Designing a minibinder for Toxin PIN

The target is Toxin PIN, a protein from Bacillota bacteria, and the sequence used here may be just one domain of it. The binding site combines an exposed strand with neighboring helices that carry both hydrophobic and charged side chains. The binder is a 91-residue miniprotein that lays a strand alongside the target's and rests two helices on the helical surface.

Target sequence: MSVERIGKGYVKICVSEEELENSIAGLSQLKPILQTQVMKGNGRNTKQGLIDAAELGKHFDTAIDAMTMLLAGFKEESEVQNEE

Starting binder sequence: SERSVEISYRTPPRLRGEIRRIGRLFAAARRDGLAKARSDEPDDEADRRTARVFGEGIERALRDLELALAFVEQRRAARQDPRSAPTIRFR

This is the structural model for those sequences.
């Protein structure tokens, strides 16, 4: 994955299909581990820990969904380009 | 031969506070995971997997979250102003 800042707050990201798959898999694997650690924090299951774990989970889901949608775009391109 | 996607969008500056908060949660979880990995308990696969995930993946996950959340926020803003929409180009 490459990231380039191109001025005025814009970024350009170039990511391969494989890198995108790996990012989705990595986020999916890490999500429950981090939620559990945040929730338990030093052996506690506090109300704040539960809130933080739920909010963190929503961030993970948002990111995974966005990356999954981008990955689905390769499927559409593959269907067009199979005649190459 | 490796296919890629190019995405251009404007990073919303107001997301930075939330990314810092997520980073603090990651740092706390990493510290707790490393403490567990140093325990005297017999080695097991769950502890090795936890240590590897935190040692190899946490910085990558923070980057991926920041980029994806910023992309999503820009798309959300574009529903009200289509000129602000991210561009997406498959190669």

All structures and outcomes here are computed rather than measured, with each effect judged by comparing predicted interfaces. Every round makes one or two replacements in the working design, the best binder so far, which is initially the starting sequence.

Round 1 is R21D/R49Q. R21, on the binder's first helix, forms salt bridges with target D52 and E55, while R49, on the second, has no lasting contact. Would you expect this pair to help the binder engage the target?

Prediction: No, it should hinder engagement greatly. Neither new residue holds a contact, and binder E18 loses target H59. Placing an acid beside two target acids is the likely problem, though R49Q is not tested alone.

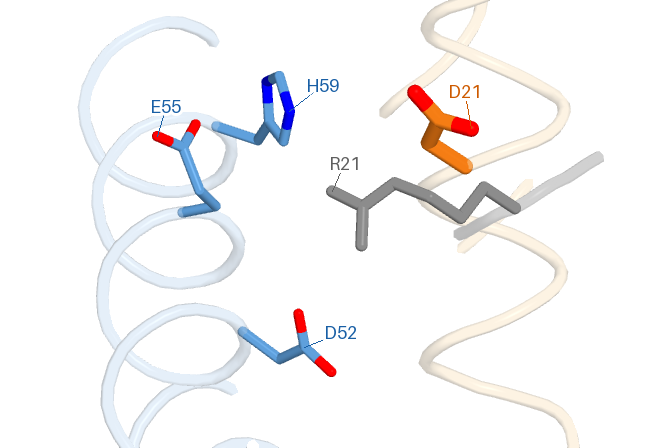
R21D beside target D52, E55 and H59, with the old side chain gray, the new one orange and target residues blue. Each close-up shows one of several predicted models, with close polar atoms joined by dashes; the discussion ignores those that don't recur across predictions.

Round 2 is E2R/R3L, in the binder's opening loop. E2 hydrogen bonds to target S16. R3 binds target E17 through its backbone and a salt bridge, and both leans on and hydrogen bonds to target F74. Is this variant better, worse or the same as the working design?

Prediction: Much worse. The model cannot place the binder reliably. Leucine can supply neither arginine's charge nor its side-chain hydrogen bonds, but either replacement could be responsible.

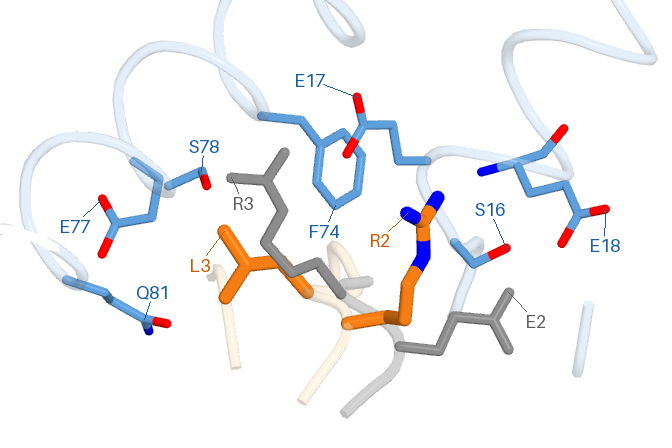
E2R/R3L near target S16, E17, E18 and F74.

Round 3 is T11S/L69Y. Loop residue T11 makes a backbone hydrogen bond with target G9, and L69, on the second helix, lies against target H59 and T62. What happens to binding?

Prediction: It likely goes down. S11 keeps the backbone bond, and Y69 hydrogen bonds to H59 while still touching T62. However, binder E18 loses H59, and binder R21 loses target D52. The larger ring may disturb this polar cluster.

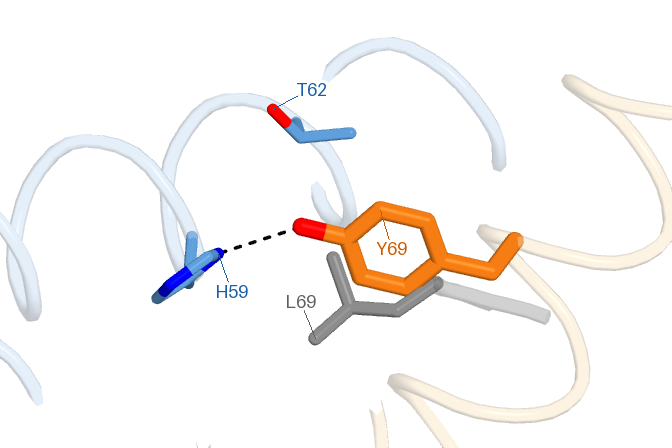
L69Y with target H59 and T62.

Round 4 is I7Y, on the binder's first strand. I7 pairs its backbone with target I13 and rests its side chain on target L70. Does the variant gain or lose affinity?

Prediction: It loses affinity. Y7 keeps both interactions and adds side-chain contact with I13, while binder E18 no longer nestles against target H59. The contacts offer little explanation, though a bulky, polar-tipped ring may suit this hydrophobic spot poorly.

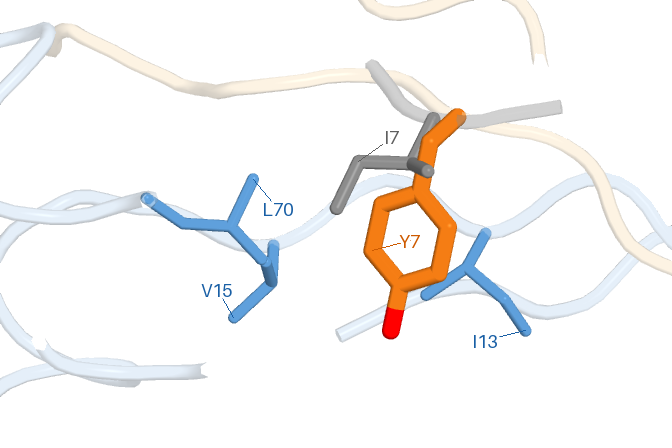
I7Y among target I13, V15 and L70.

Round 5 is Y9D, further along that strand. Y9 pairs its backbone with target V11 and covers the side chains of V11 and I13. Will the target be bound less tightly?

Prediction: Yes, far less tightly. No dependable binding arrangement emerges. A short, charged aspartate is probably a poor cover for two hydrophobic residues.

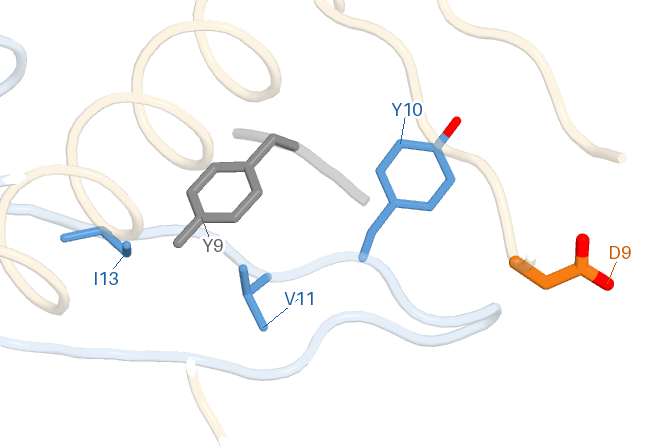
Y9D, overlaid on the earlier design's pose, with target Y10, V11 and I13.

Round 6 is F90D. On the binder's second strand, F90 lies across target G73, F74 and E77. Would you expect this replacement to help engagement?

Prediction: No, it should hinder it severely. The binder's position again becomes uncertain. Glycine leaves a flat patch on the target helix that a ring can cover, and aspartate probably leaves it bare while bringing negative charge close to E77.

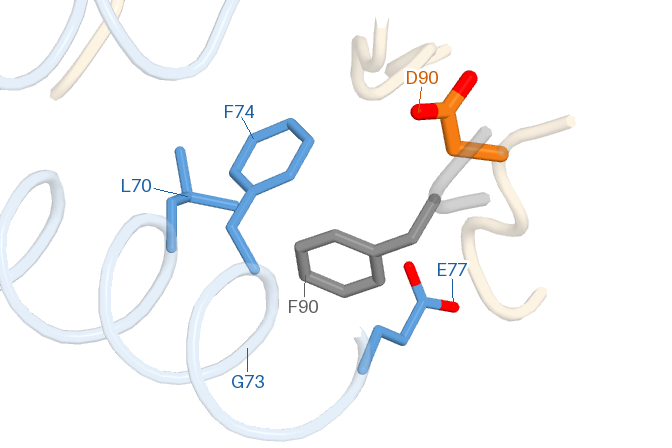
F90D beside target L70, G73, F74 and E77.

Round 7 is S4Y/D64E. S4, on the first strand, only grazes the target around S16. D64, on the second helix, hydrogen bonds to target S23 and touches L27 and M67. Is the variant better, worse or the same?

Prediction: Much worse. Y4 settles against S16, and E64 keeps S23 and M67. Yet both E64 and binder L65 lose L27, and binder R21 loses target D52. Added bulk at either position may shift the fit.

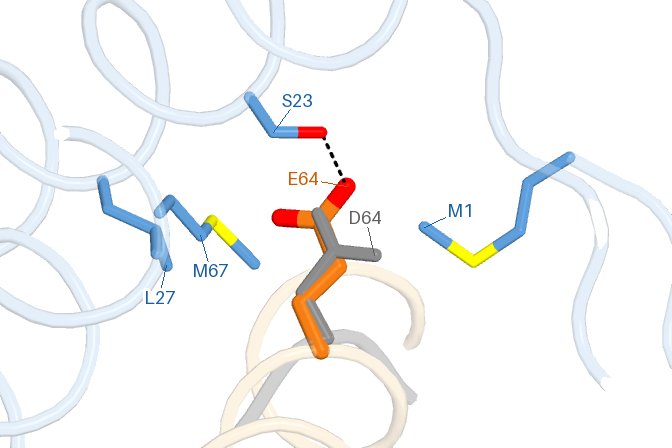
D64E with target M1, S23, L27 and M67.

Round 8 is F54L. From the second helix, F54 contacts target L30, I33, L34 and Q37. What happens to binding here?

Prediction: It likely goes up. L54 touches only I33 and L34, so the gain does not come from wider contact. A smaller, more flexible hydrophobic side chain may let the helices sit together more comfortably. F54L joins the working design.

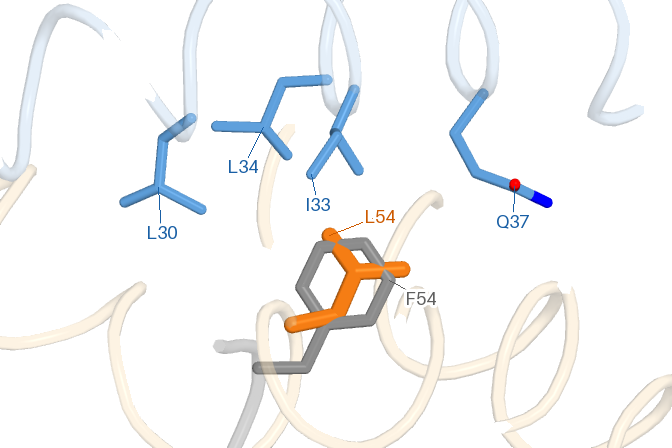
F54L among target L30, I33, L34 and Q37.

Round 9 is L65V. Also on the second helix, L65 reaches target L27 and F60. Is affinity gained or lost?

Prediction: Much of it is lost. V65 only skims the target, and binder A68 loses target M67. Valine is shorter and less suited to helices, so it probably leaves a gap in this hydrophobic patch.

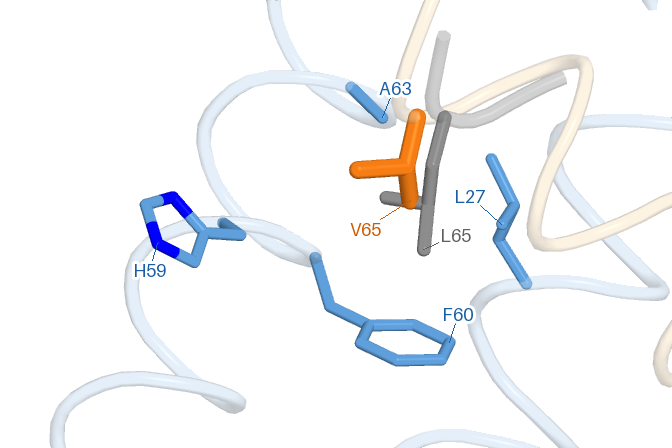
L65V near target L27, H59, F60 and A63.

Round 10 is D64N/L65V. D64 hydrogen bonds to target S23 and touches L27 and M67, while L65 sits against L27 and F60. Will the target be held less tightly?

Prediction: Yes, far less tightly. N64 keeps S23 and M67 but loses L27, and V65 again falls short. Since L65V alone causes a large predicted drop, this says little about D64N except that it offers no rescue.

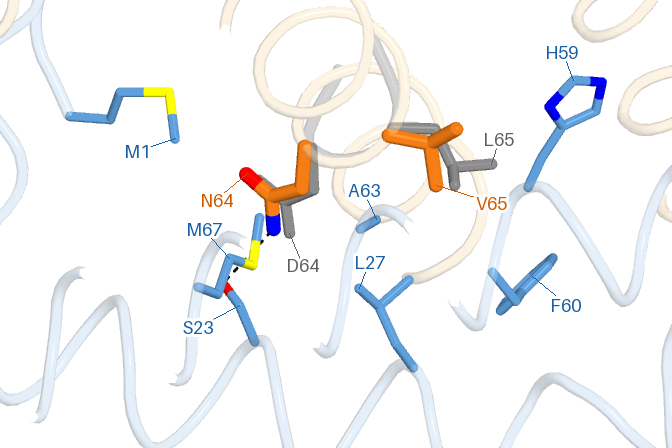
D64N/L65V with target S23, L27, F60 and M67.

Round 11 is G33A/K36R, both on the first helix. G33 just brushes target Q37, and K36 sits near the similarly charged target K40. Would you expect these replacements to help engagement?

Prediction: Yes, they should help. R36 adds a hydrogen bond to Q37 despite remaining near K40. A33 still makes little contact, but alanine generally steadies a helix better than glycine. Either could contribute, and both are carried forward.

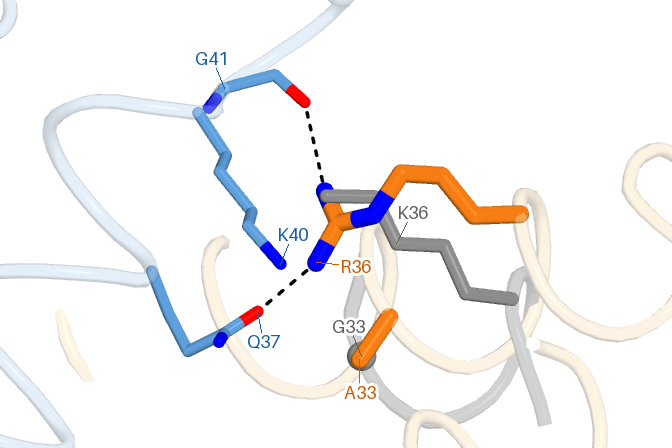
G33A/K36R near target Q37, K40 and G41, with the old binder overlaid on the new pose.

Round 12 is S4T. Binder S4 makes only glancing contact with target C14 through E17 and F74. Is the variant better, worse or the same as the working design?

Prediction: About the same. T4 fits against C14, V15 and S16, while binder D32 loses target G41. Threonine suits strands, but its extra contact seems to add little, and S4 stays.

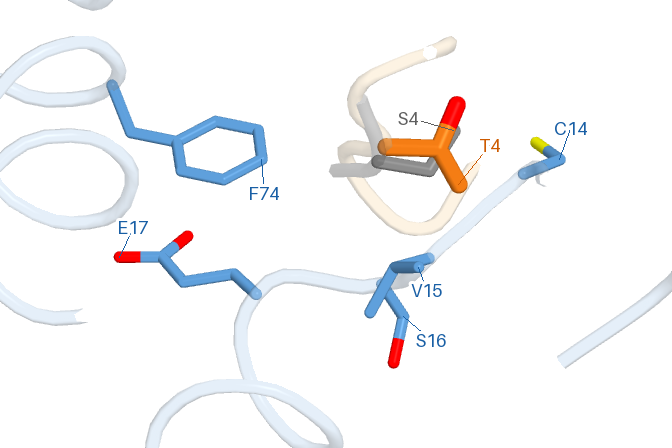
S4T alongside target C14, V15, S16, E17 and F74.

Round 13 is S4G/G57K. S4 lightly touches the target's strand, and G57, on the second helix, lightly touches target L30. What happens to binding?

Prediction: It likely goes down sharply. G4 makes little contact, K57 presses against L30, and binder E18 and D32 lose target H59 and G41, respectively. Glycine may loosen the strand, or lysine may crowd a hydrophobic surface.

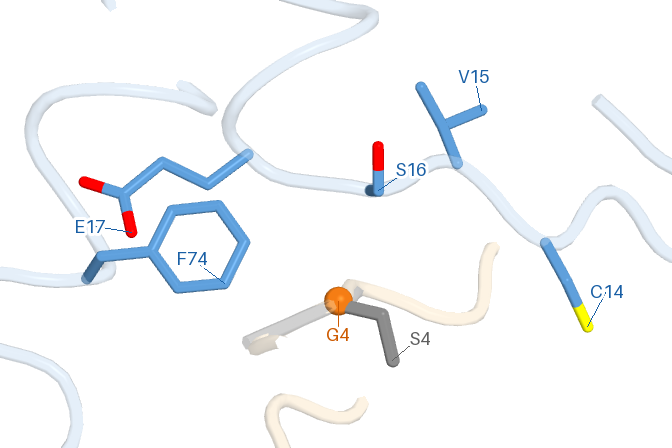
S4G alongside target C14, V15, S16, E17 and F74.

Round 14 is R36K/F71Y. R36 hydrogen bonds to target Q37, and F71, on the second helix, rests against target L70. Does the variant gain or lose affinity?

Prediction: Neither; affinity is roughly unchanged. K36 gives up the hydrogen bond, and Y71 keeps L70. That bond may therefore be dispensable, unless the tyrosine compensates. Neither replacement is kept.

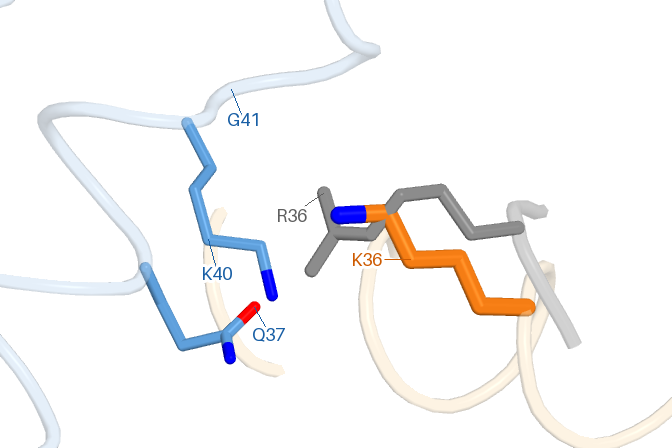
R36K near target Q37, K40 and G41.

Round 15 is V72A. On the second helix, V72 touches target T62. Will the target be bound less tightly?

Prediction: No, about equally tightly. A72 only brushes T62 and A66, while binder T11 regains its backbone bond to target G9. The valine contact appears to be minor, and the working design is unchanged.

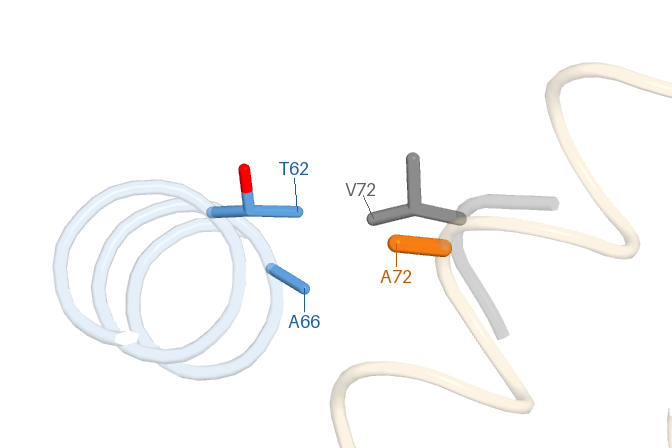
V72A with target T62 and A66.

Round 16 is R3T/F90N. R3 engages target E17, F74 and, in this design, S78, while F90 spans target G73, F74 and E77. Would you expect the pair to help engagement?

Prediction: No, it should hinder it greatly. T3 retains only a contact with F74, and N90 only one with E77. The loss of arginine's polar bonds and of the ring's coverage may both matter, consistent with rounds 2 and 6.

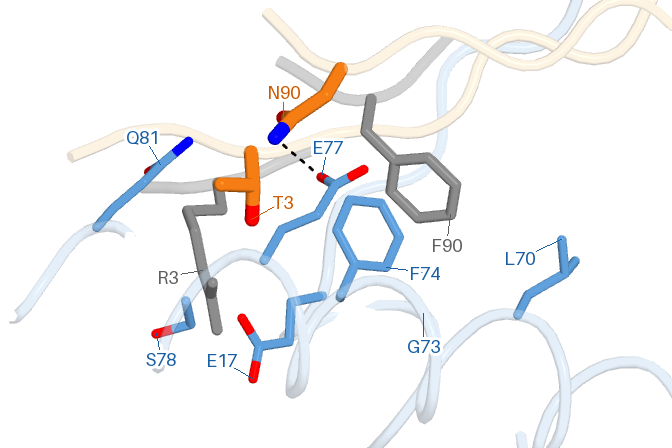
R3T/F90N near target E17, G73, F74, E77 and S78.

Round 17 is L54F, which returns the starting residue to a position where leucine touches target I33 and L34. Is this variant better, worse or the same?

Prediction: Worse. F54 adds contact with target L30, and binder D47 gains a salt bridge with target K40, yet neither is enough. As in round 8, leucine seems the better fit, although the contacts do not show why.

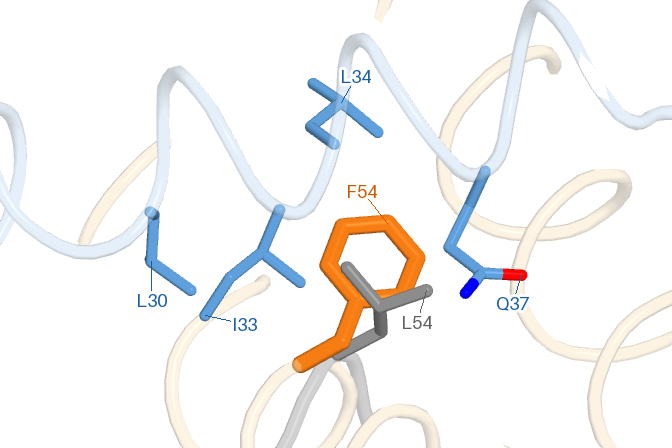
L54F among target L30, I33, L34 and Q37.

Round 18 is E6H/R21I. E6, on the first strand, lies against target K12, and R21 forms salt bridges with target D52 and E55. What happens to binding?

Prediction: It likely goes down. H6 touches target C14 instead, I21 finds no lasting partner, and binder E18 loses target H59. As in round 1, losing the salt bridges is a plausible cause, but the accompanying replacement may share the blame.

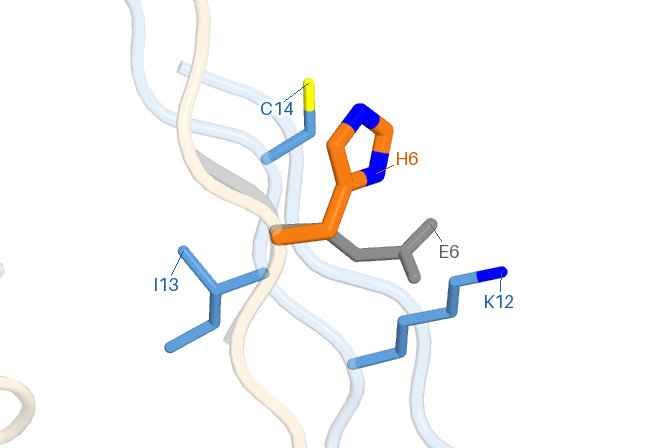
E6H with target K12, I13 and C14.

The best design overall carries G33A/K36R/F54L. It has a confidently modelled interface and is predicted to bind far better than the starting design.

Final binder sequence: SERSVEISYRTPPRLRGEIRRIGRLFAAARRDALARARSDEPDDEADRRTARVLGEGIERALRDLELALAFVEQRRAARQDPRSAPTIRFR

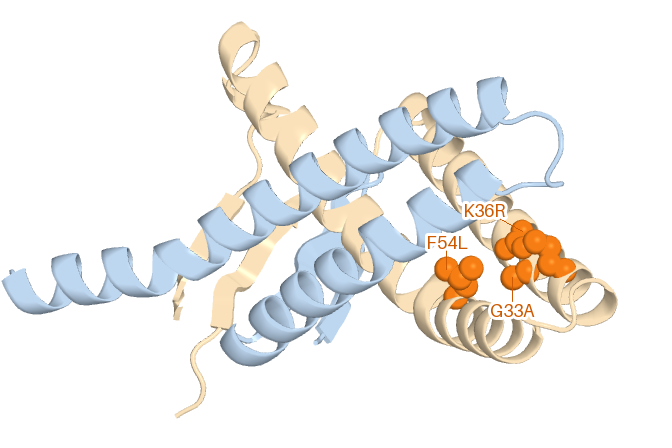
The final complex, with the target pale blue, the binder pale orange and side chains that differ from the start as orange spheres.

For this target, the predictions favor a binder strand that pairs with target V11, I13 and V15, backed by well-fitted hydrophobic side chains. Replacements tested alone support isoleucine at binder position 7, tyrosine at 9, leucine at 54 and 65, and phenylalanine at 90. Paired replacements suggest, less firmly, keeping binder R3 by target E17, binder R21 by target D52 and E55, and alanine at 33 together with arginine at 36.

Binder positions 4 and 72 tolerate threonine and alanine, respectively. The predictions argue against acids at 9 and 90, a shorter side chain at 65, and aromatic rings at 7 and 54. At these positions, suitable size and chemistry appear to matter more than touching as much of the target as possible.